Design review of a minibinder against Immunity protein 50

The target was Immunity protein 50 from Hyphomicrobiales, with this sequence: MVWSMDEILQIRVRAQQELAASLADIPGGRDVLDWFDGPPEFGDAEIVSLHLDRRGPITLRIALDHCGKSAIFVFDLAAWIDTDLRGFSHQNVISGLTLRRAEEREVQPWELGVGCRPGEWTIELGPCFGAYGTIRADIARIVIEQVPDA

The starting design was a minibinder of 93 residues: NRIKYAIKEFKKIDDDLLKQIFDQAVKEVKEKKGVSEETLDKAKEIAETMFEMDDDEAVDYLEEKKKEDPETAKVVGKLIRKMHRYIDLAENQ

The predicted pose of the binder on its target:
């Protein structure tokens, strides 16, 4: 199968539009859209950390340099999380990030704690270098952290 | 080696399409601040040379350039990763 560049660019535009729509549905997502000042894309971003704590925060930190500015995007995740990340290392560069409404899969009763529900979002972290895969969770909000000086 | 795999995949792509993907990747790096025009021009030449090599030769060539000019080699890596992203987008439709 041979793709034209026009077809490839349309796929990218569709992916950016889908990401923008998803961000608009998440608390703090509009701040992320404003930060991009244009179509959102996370190519070449770095997974800084995934923090899992049964009594504390569950957070995913993504660092990105874009058009001369830098930020760390913090995804505050709900208590229930279904993670399928592979290859986490000292350096983790992703090819992209997508946010899609999770399709309802049958979640077994033993997978849920009291007061938990299956997450409604799937975060897909495309492979490039180090960690990649998916995280299913509710996203309580996305916060933009000030980037430390180099 | 992601770079090695990307170079191998580039050889499966029509030459005209690969050029268009390369030109788009260059445009995107140029739009990002922090890369001088001189550094970008050097990186383009190294990448174009790598496209003519097999994957093993290309990796060795890039490693030699990394020793000489690590900043430029970093930009070459960015170009190749961006190009490979476009191919991955197309293949996953």
């Amino acid at each position: 199968m041979v793709w034209s560049m026009d077809e490839i660019l349309q796929i990218r535009v569709r992916a950016q539009q889908e990401l923008a729509a998803s961000l608009a549905d998440i608390p703090g997502g509009r701040d992320v859209l404003d930060w991009f000042d244009g179509p959102p894309e996370f190519g070449d971003a770095e997974i800084v950390s995934l923090h899992l704590d049964r009594r504390g925060p569950i957070t995913l930190r993504i660092a990105l340099d874009h058009c001369g500015k830098s930020a760390i995007f913090v995804f505050d995740l709900a208590a229930w999380i279904d993670t399928d990340l592979r290859g986490f290392s000292h350096q983790n560069v992703i090819s992209g990030l997508t946010l899609r409404r999770a399709e309802e899969r049958e979640v077994q009763p033993w997978e849920l704690g009291v007061g938990c529900r299956p997450g409604e979002w799937t975060i897909e972290l495309g492979p490039c270098f180090g960690a990649y895969g998916t995280i299913r969770a509710d996203i309580a909000r996305i916060v933009i952290e000030q980037v430390p000086d180099a | 080696n992601r770079i090695k795999y990307a170079i191998k995949e580039f050889k499966k792509i029509d030459d005209d399409l690969l050029k268009q993907i390369f030109d788009q990747a260059v445009k995107e790096v140029k739009e990002k601040k922090g890369v001088s025009e001189e550094t970008l021009d050097k990186a383009k030449e190294i990448a174009e040379t790598m496209f003519e090599m097999d994957d093993d030769e290309a990796v060795d060539y890039l490693e030699e350039k990394k020793k000489e000019d690590p900043e430029t080699a970093k930009v070459v890596g960015k170009l190749i990763r961006k190009m490979h992203r476009y191919i991955d987008l197309a293949e996953n439709q």

All structures and binding effects described here were computed from modelled interfaces, and none was measured.

Once E28L/E91D/Q93S was in place, the binder was predicted to hold the target more loosely than the starting design, which remained the reference. The binder's Glu28, on helix 2, had formed a salt bridge with target Arg12. Its terminal Gln93 had rested against target Trp3 and Ile11, while its Glu91 only grazed Trp3. The mutant could not be placed reliably on the target. Leucine cannot form a salt bridge and serine offers less surface than glutamine, so either loss may have contributed.

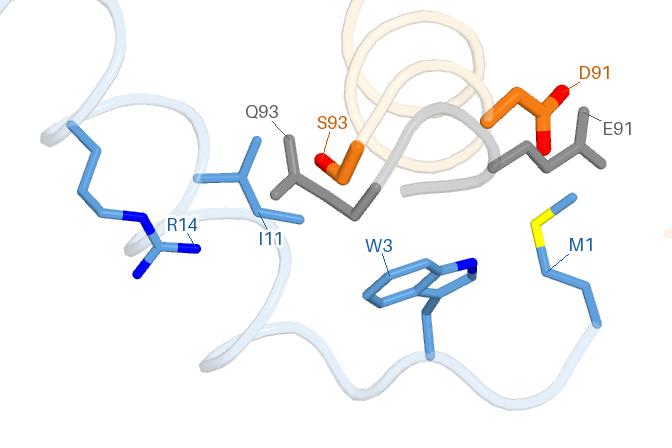
Q93S and E91D near target Met1, Trp3, Ile11 and Arg14, with old side chains in gray, new ones in orange and target residues in blue. Here and below, any dashes link polar atoms that lie close in one sampled model; some don't hold up in repeat predictions, and the text doesn't count them.

Under E28F/A90L, predicted binding was worse, and the mutant was dropped. The binder's Ala90, on helix 5, had sat against target Trp3 and Ile8 and made a backbone hydrogen bond to Trp3. No dependable binding geometry emerged for the mutant. It again lacked the acid opposite target Arg12, but leucine may also have fitted poorly beside Trp3, and the two effects could not be separated.

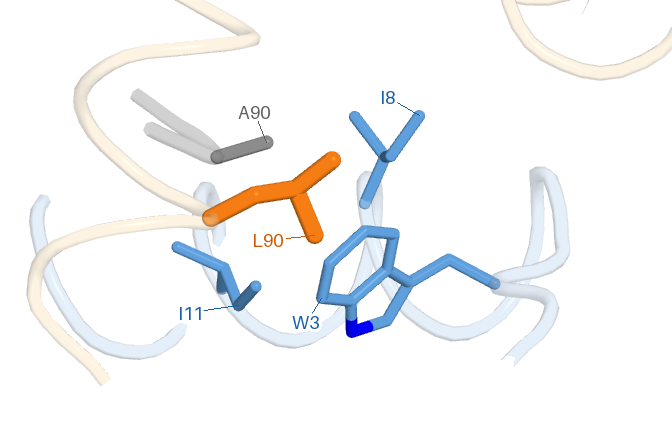
A90L beside target Trp3, Ile8 and Ile11.

Mutant E31H/R85A was predicted to preserve affinity, and the reference stayed as it was. Binder position 31 had no lasting contact as either glutamate or histidine. Trimming binder Arg85 to alanine removed its packing against target Ser95, while binder Lys78 gained a salt bridge with target Asp44. Either the arginine contributed little or the new bridge made up for it.

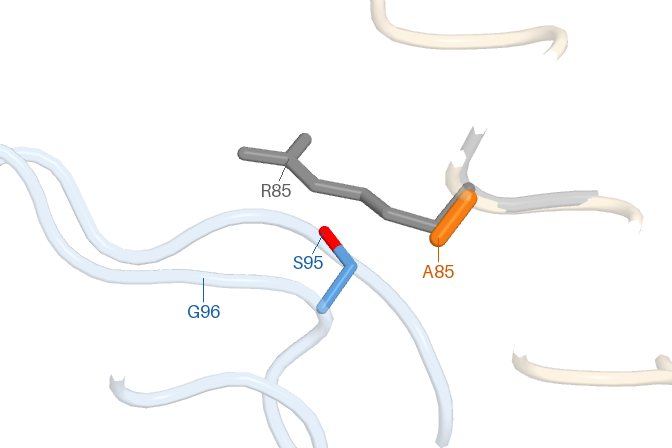
R85A beside target Ser95 and Gly96.

Following E28D/Y86K, the modelled complex showed severely impaired binding, and the pair was discarded. The binder's Tyr86 had lain across target Met5, Ile8, Leu9 and Arg12 and hydrogen-bonded to that arginine, the same one its Glu28 engaged. The mutant's placement was too uncertain to show new contacts. A plausible reading was that lysine took a broad ring off a largely hydrophobic patch and put a positive charge beside Arg12.

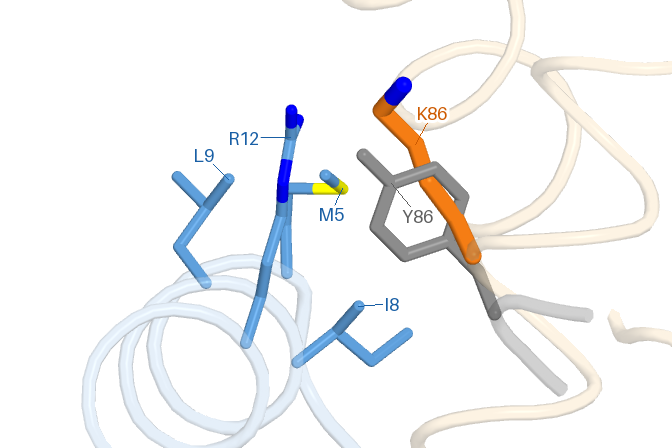
Y86K among target Met5, Ile8, Leu9 and Arg12.

When E28D was introduced alone, the prediction was tighter binding, and this mutant became the reference. Binder Asp28 kept the salt bridge with target Arg12, so the contacts did not explain the gain, although a shorter acid may hold the pair with less flexibility. The result also pointed to Y86K as the damaging substitution in the previous mutant.

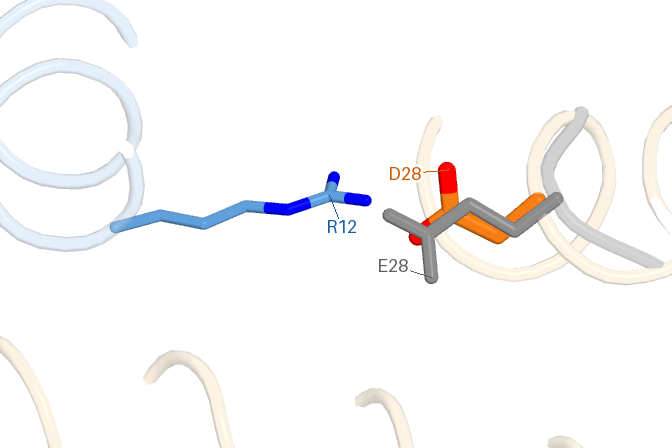
E28D opposite target Arg12.

The computed affinity of N1S/R85N, set against the reference, came out ahead, and both substitutions were carried forward. Binder position 1 made no stable contact before or after. In the E28D reference, binder Arg85 had formed a salt bridge with target Glu41 and both packed against target Ser95 and hydrogen-bonded to its backbone. Asn85 kept only the packing. These losses did not account for an improvement, and neither substitution could be credited alone.

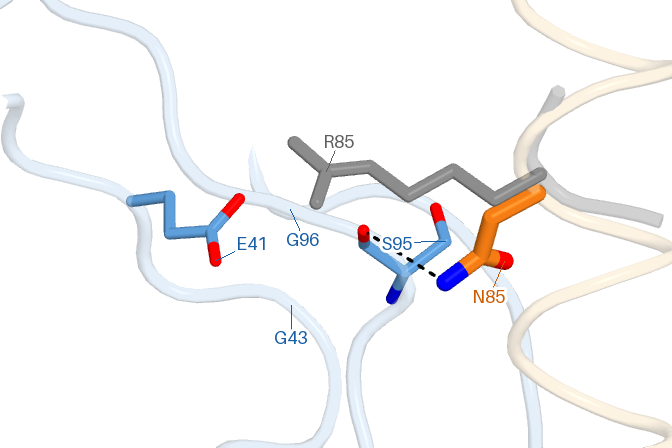
R85N near target Glu41, Gly43, Ser95 and Gly96.

With R2P/I3L/A90I in place, the binder was expected to bind about as before, so the reference was retained. On binder helix 1, Pro2 still touched target Phe129 but lost the packing and the hydrogen bond that Arg2 had made with target Cys128. Leu3 gave up a faint contact with Phe129. The binder's Ile90 covered target Trp3 and Ile8 without alanine's backbone hydrogen bond, and its Leu17 traded target Met5 for Ile8. Neither hydrogen bond seemed essential, though gains and losses may have cancelled.

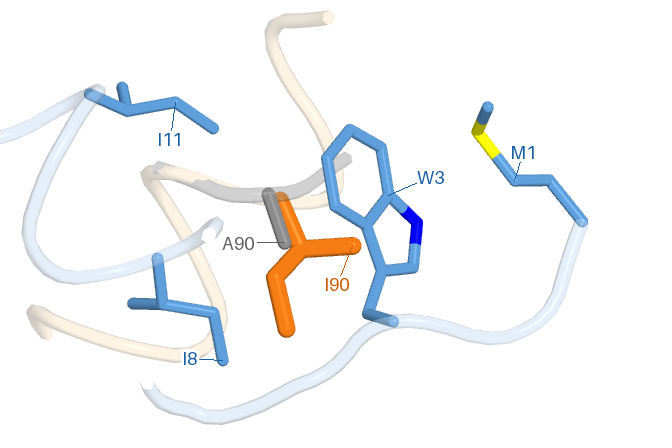
A90I beside target Met1, Trp3, Ile8 and Ile11.

Under E31W/A90L, modelled binding was far worse, and neither substitution was kept. Binder Glu31 had just brushed target Cys67, and tryptophan found no steady partner. Binder Leu90 met target Trp3 and Ile8 but lacked the backbone hydrogen bond. Elsewhere in the binder, Arg2 lost its hydrogen bond to target Cys128, Leu17 left target Met5, and Arg81 gained packing against target Asp44. Leucine at 90 had now appeared in two weaker mutants, which suggested an awkward shape, but each time it came with a bulky second substitution.

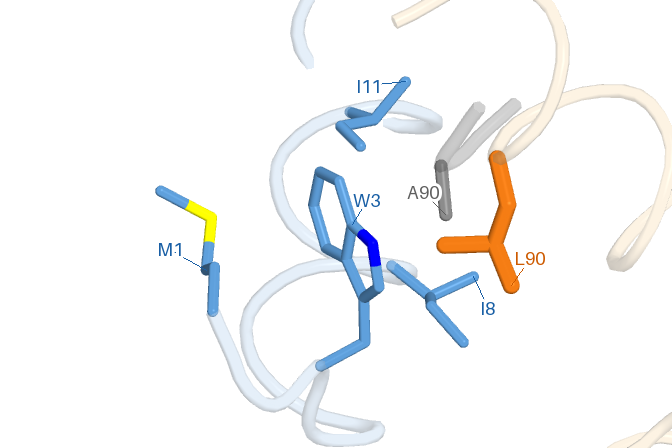
A90L beside target Met1, Trp3, Ile8 and Ile11.

Mutant R81H was classed as affinity-preserving in the prediction and was not taken up. Binder Arg81 had formed a salt bridge with target Asp44 and leaned on target Cys128 and Phe129, whereas histidine reached only Cys128. Binder Ala90 also lost its hydrogen bond to target Trp3. However, binder Lys82 picked up a bridge to Asp44, suggesting that a neighbouring positive charge could stand in for the arginine.

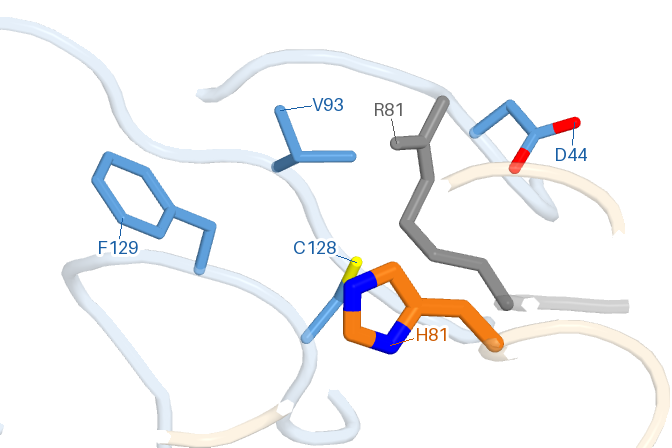
R81H near target Asp44, Val93, Cys128 and Phe129.

Following A6I/H84Y, the complex showed essentially unchanged predicted binding, and the reference stood. Neither Ala6 nor His84 of the binder had engaged the target consistently. Ile6 now reached target Phe129, Tyr84 lay against target Cys128, and binder Asp88 gained packing and a hydrogen bond with target Ser95. The larger side chains seemed to suit this nonpolar stretch of loop, and it was unclear why the added contacts brought no benefit.

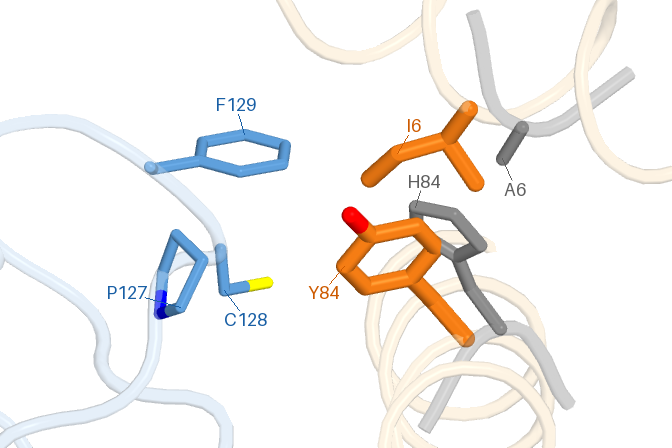
H84Y and A6I beside target Pro127, Cys128 and Phe129.

Introducing K33R/Q93L gave much looser binding in the model, and the mutant was set aside. Binder Lys33 had lacked a steady contact, and arginine only skimmed target Cys67 and Gly68. Binder Leu93 covered target Trp3 and Ile11, as glutamine had. The binder's Leu17 and Arg81 gained packing against target Ile8 and Asp44, respectively, while its Arg2 lost the hydrogen bond to target Cys128. That bond had been lost without net cost in the proline mutant, so the contacts left this large drop unexplained.

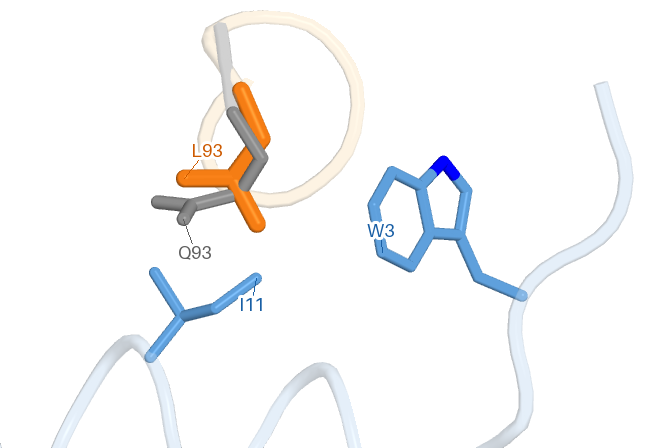
Q93L beside target Trp3 and Ile11.

The predicted affinity of Q20L/A90F came out far behind that of the reference, which was kept. Binder Gln20 had rested on target Met5, and binder Ala90 on target Trp3 and Ile8. The mutant yielded no trustworthy arrangement on the target. Phenylalanine may have been too large for the space beside Trp3, although harm from Q20L could not be excluded.

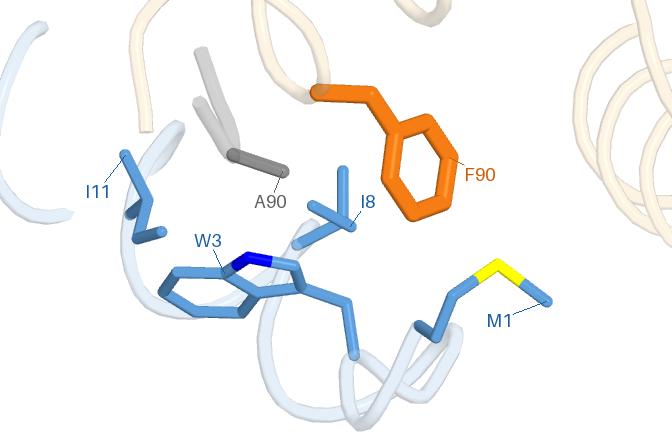
A90F beside target Met1, Trp3, Ile8 and Ile11.

Once A6I/I21M/A90I was made, the binder was predicted to bind more tightly, and this became the reference. Binder Ile6 added a contact with target Phe129, binder Met21 kept target Met5 but let go of Ile8, and binder Ile90 lay against target Trp3 and Ile8 without the backbone hydrogen bond. The binder's Arg2 left target Cys128 to hydrogen-bond with the backbone of target Gln91. Its His84 gained a hydrogen bond to the backbone of target Pro127, its Arg81 packed against target Asp44, and its Tyr86 lost the hydrogen bond to target Arg12.

Better hydrophobic fit was a reasonable inference. Since A6I and A90I had each appeared in a neutral mutant, the gain may have needed I21M or the combination.

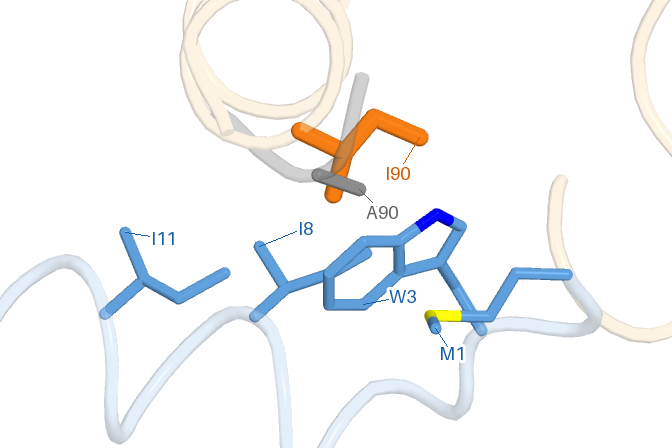
A90I with target Met1, Trp3, Ile8 and Ile11.

Under K78Y/H84Y, computed binding was better, and both tyrosines joined the reference. Binder position 78 remained only marginally in touch with target Asp44 and Asp65. Binder Tyr84 kept histidine's packing against target Cys128 but lost its hydrogen bond to Pro127. The binder's Arg2 switched its hydrogen bond from target Gln91 back to Cys128, and its Lys32 settled against target His66, close to the like charge of target Arg12. H84Y had earlier been part of a neutral pair, so the benefit may have depended on Tyr78 or on the changed surroundings.

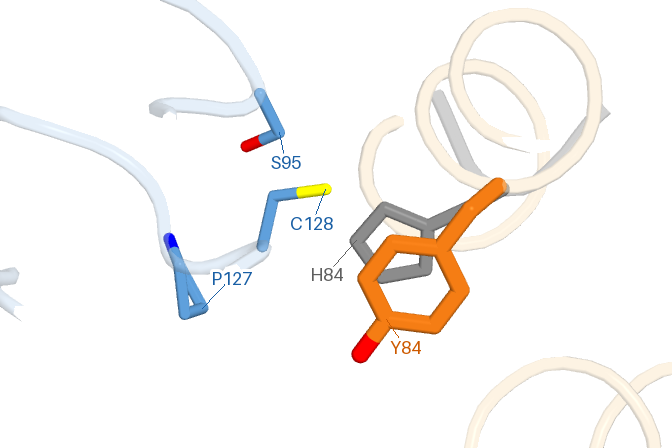
H84Y near target Ser95, Pro127 and Cys128.

Mutant K33I/Y84V was predicted to leave affinity about level and was not carried forward. By now binder Lys33 had a salt bridge with target Asp44 and a hydrogen bond to the backbone of target Asp65, and isoleucine lost both. Binder Val84 still met target Cys128. The binder's Tyr86 gained packing against target Arg12, its Leu17 lost target Met5, and its Lys82 lost both a bridge to target Glu41 and an unfavorable approach to Arg12. These changes may have offset one another, and position 84 apparently did not require a ring.

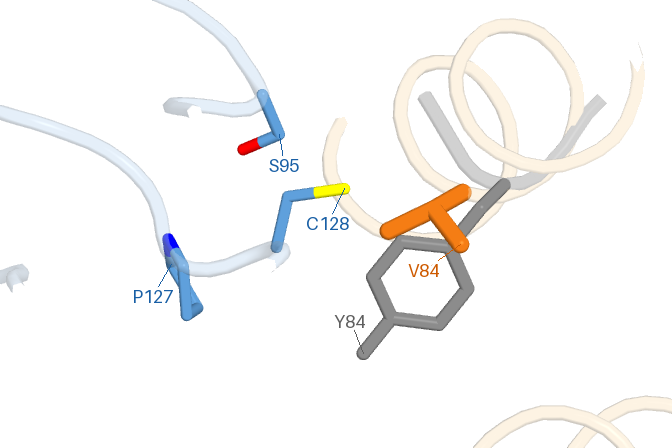
Y84V near target Ser95, Pro127 and Cys128.

Following R2D/I3L, the modelled complex showed improved binding, and both substitutions were kept. Binder Asp2 lay against target Phe129 as arginine had, but hydrogen-bonded to the backbone of target Gly130 in place of Cys128. Binder Leu3 touched Phe129 more lightly than isoleucine had. A short carboxylate can accept a hydrogen bond from a backbone amide, which may have suited this loop, though R2D was not tested alone.

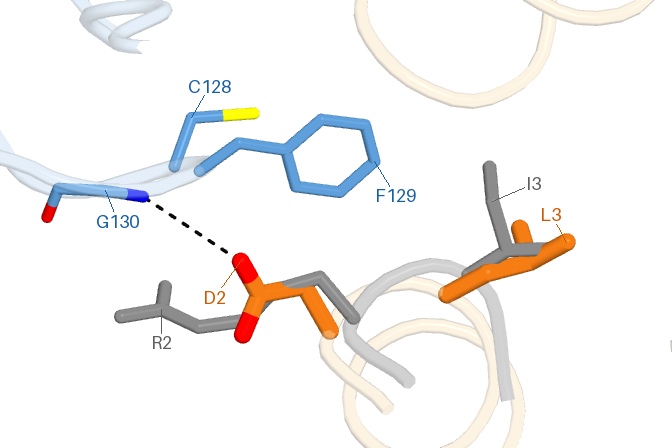
R2D and I3L beside target Cys128, Phe129 and Gly130.

That mutant was the best design overall, with a confidently modelled interface and far better predicted binding than the start. It carried N1S/R2D/I3L/A6I/I21M/E28D/K78Y/H84Y/R85N/A90I and had this sequence: SDLKYIIKEFKKIDDDLLKQMFDQAVKDVKEKKGVSEETLDKAKEIAETMFEMDDDEAVDYLEEKKKEDPETAKVVGYLIRKMYNYIDLIENQ

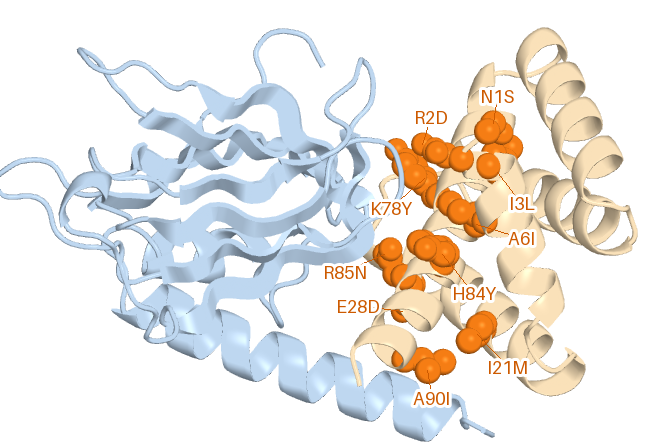
The whole final complex, with the target in pale blue, the binder in pale orange and the side chains that differ from the start as orange spheres.

Taken together, the predictions favored a binder that covered target Trp3 and the helical face formed by Met5, Ile8, Leu9 and Ile11. The binder did this with hydrophobic Leu17, Met21, Leu89 and Ile90, aromatic Tyr86, and glutamines at 20, 24 and 93. A second patch, target Cys128 to Gly130, was served by the binder's Ile6, a packing side chain such as tyrosine or valine at 84, and a hydrogen-bonding Asp2.

Among the polar contacts, the predictions favored aspartate at binder position 28 opposite target Arg12, the only gain traced to a single substitution. The best design also offered positive charges, from Lys32, Lys33, Arg81 and Lys82, to target Glu41 and Asp44, with some apparent freedom over which residue supplied them. Its short polar Asn85 and Asp88 hydrogen-bonded with target Ser95.

The predictions argued most clearly against lysine in place of binder Tyr86. They also disfavored mutants with a hydrophobic residue at 28, leucine or phenylalanine at 90, or serine or leucine in place of Gln93, although each of those substitutions was seen only in combination with others.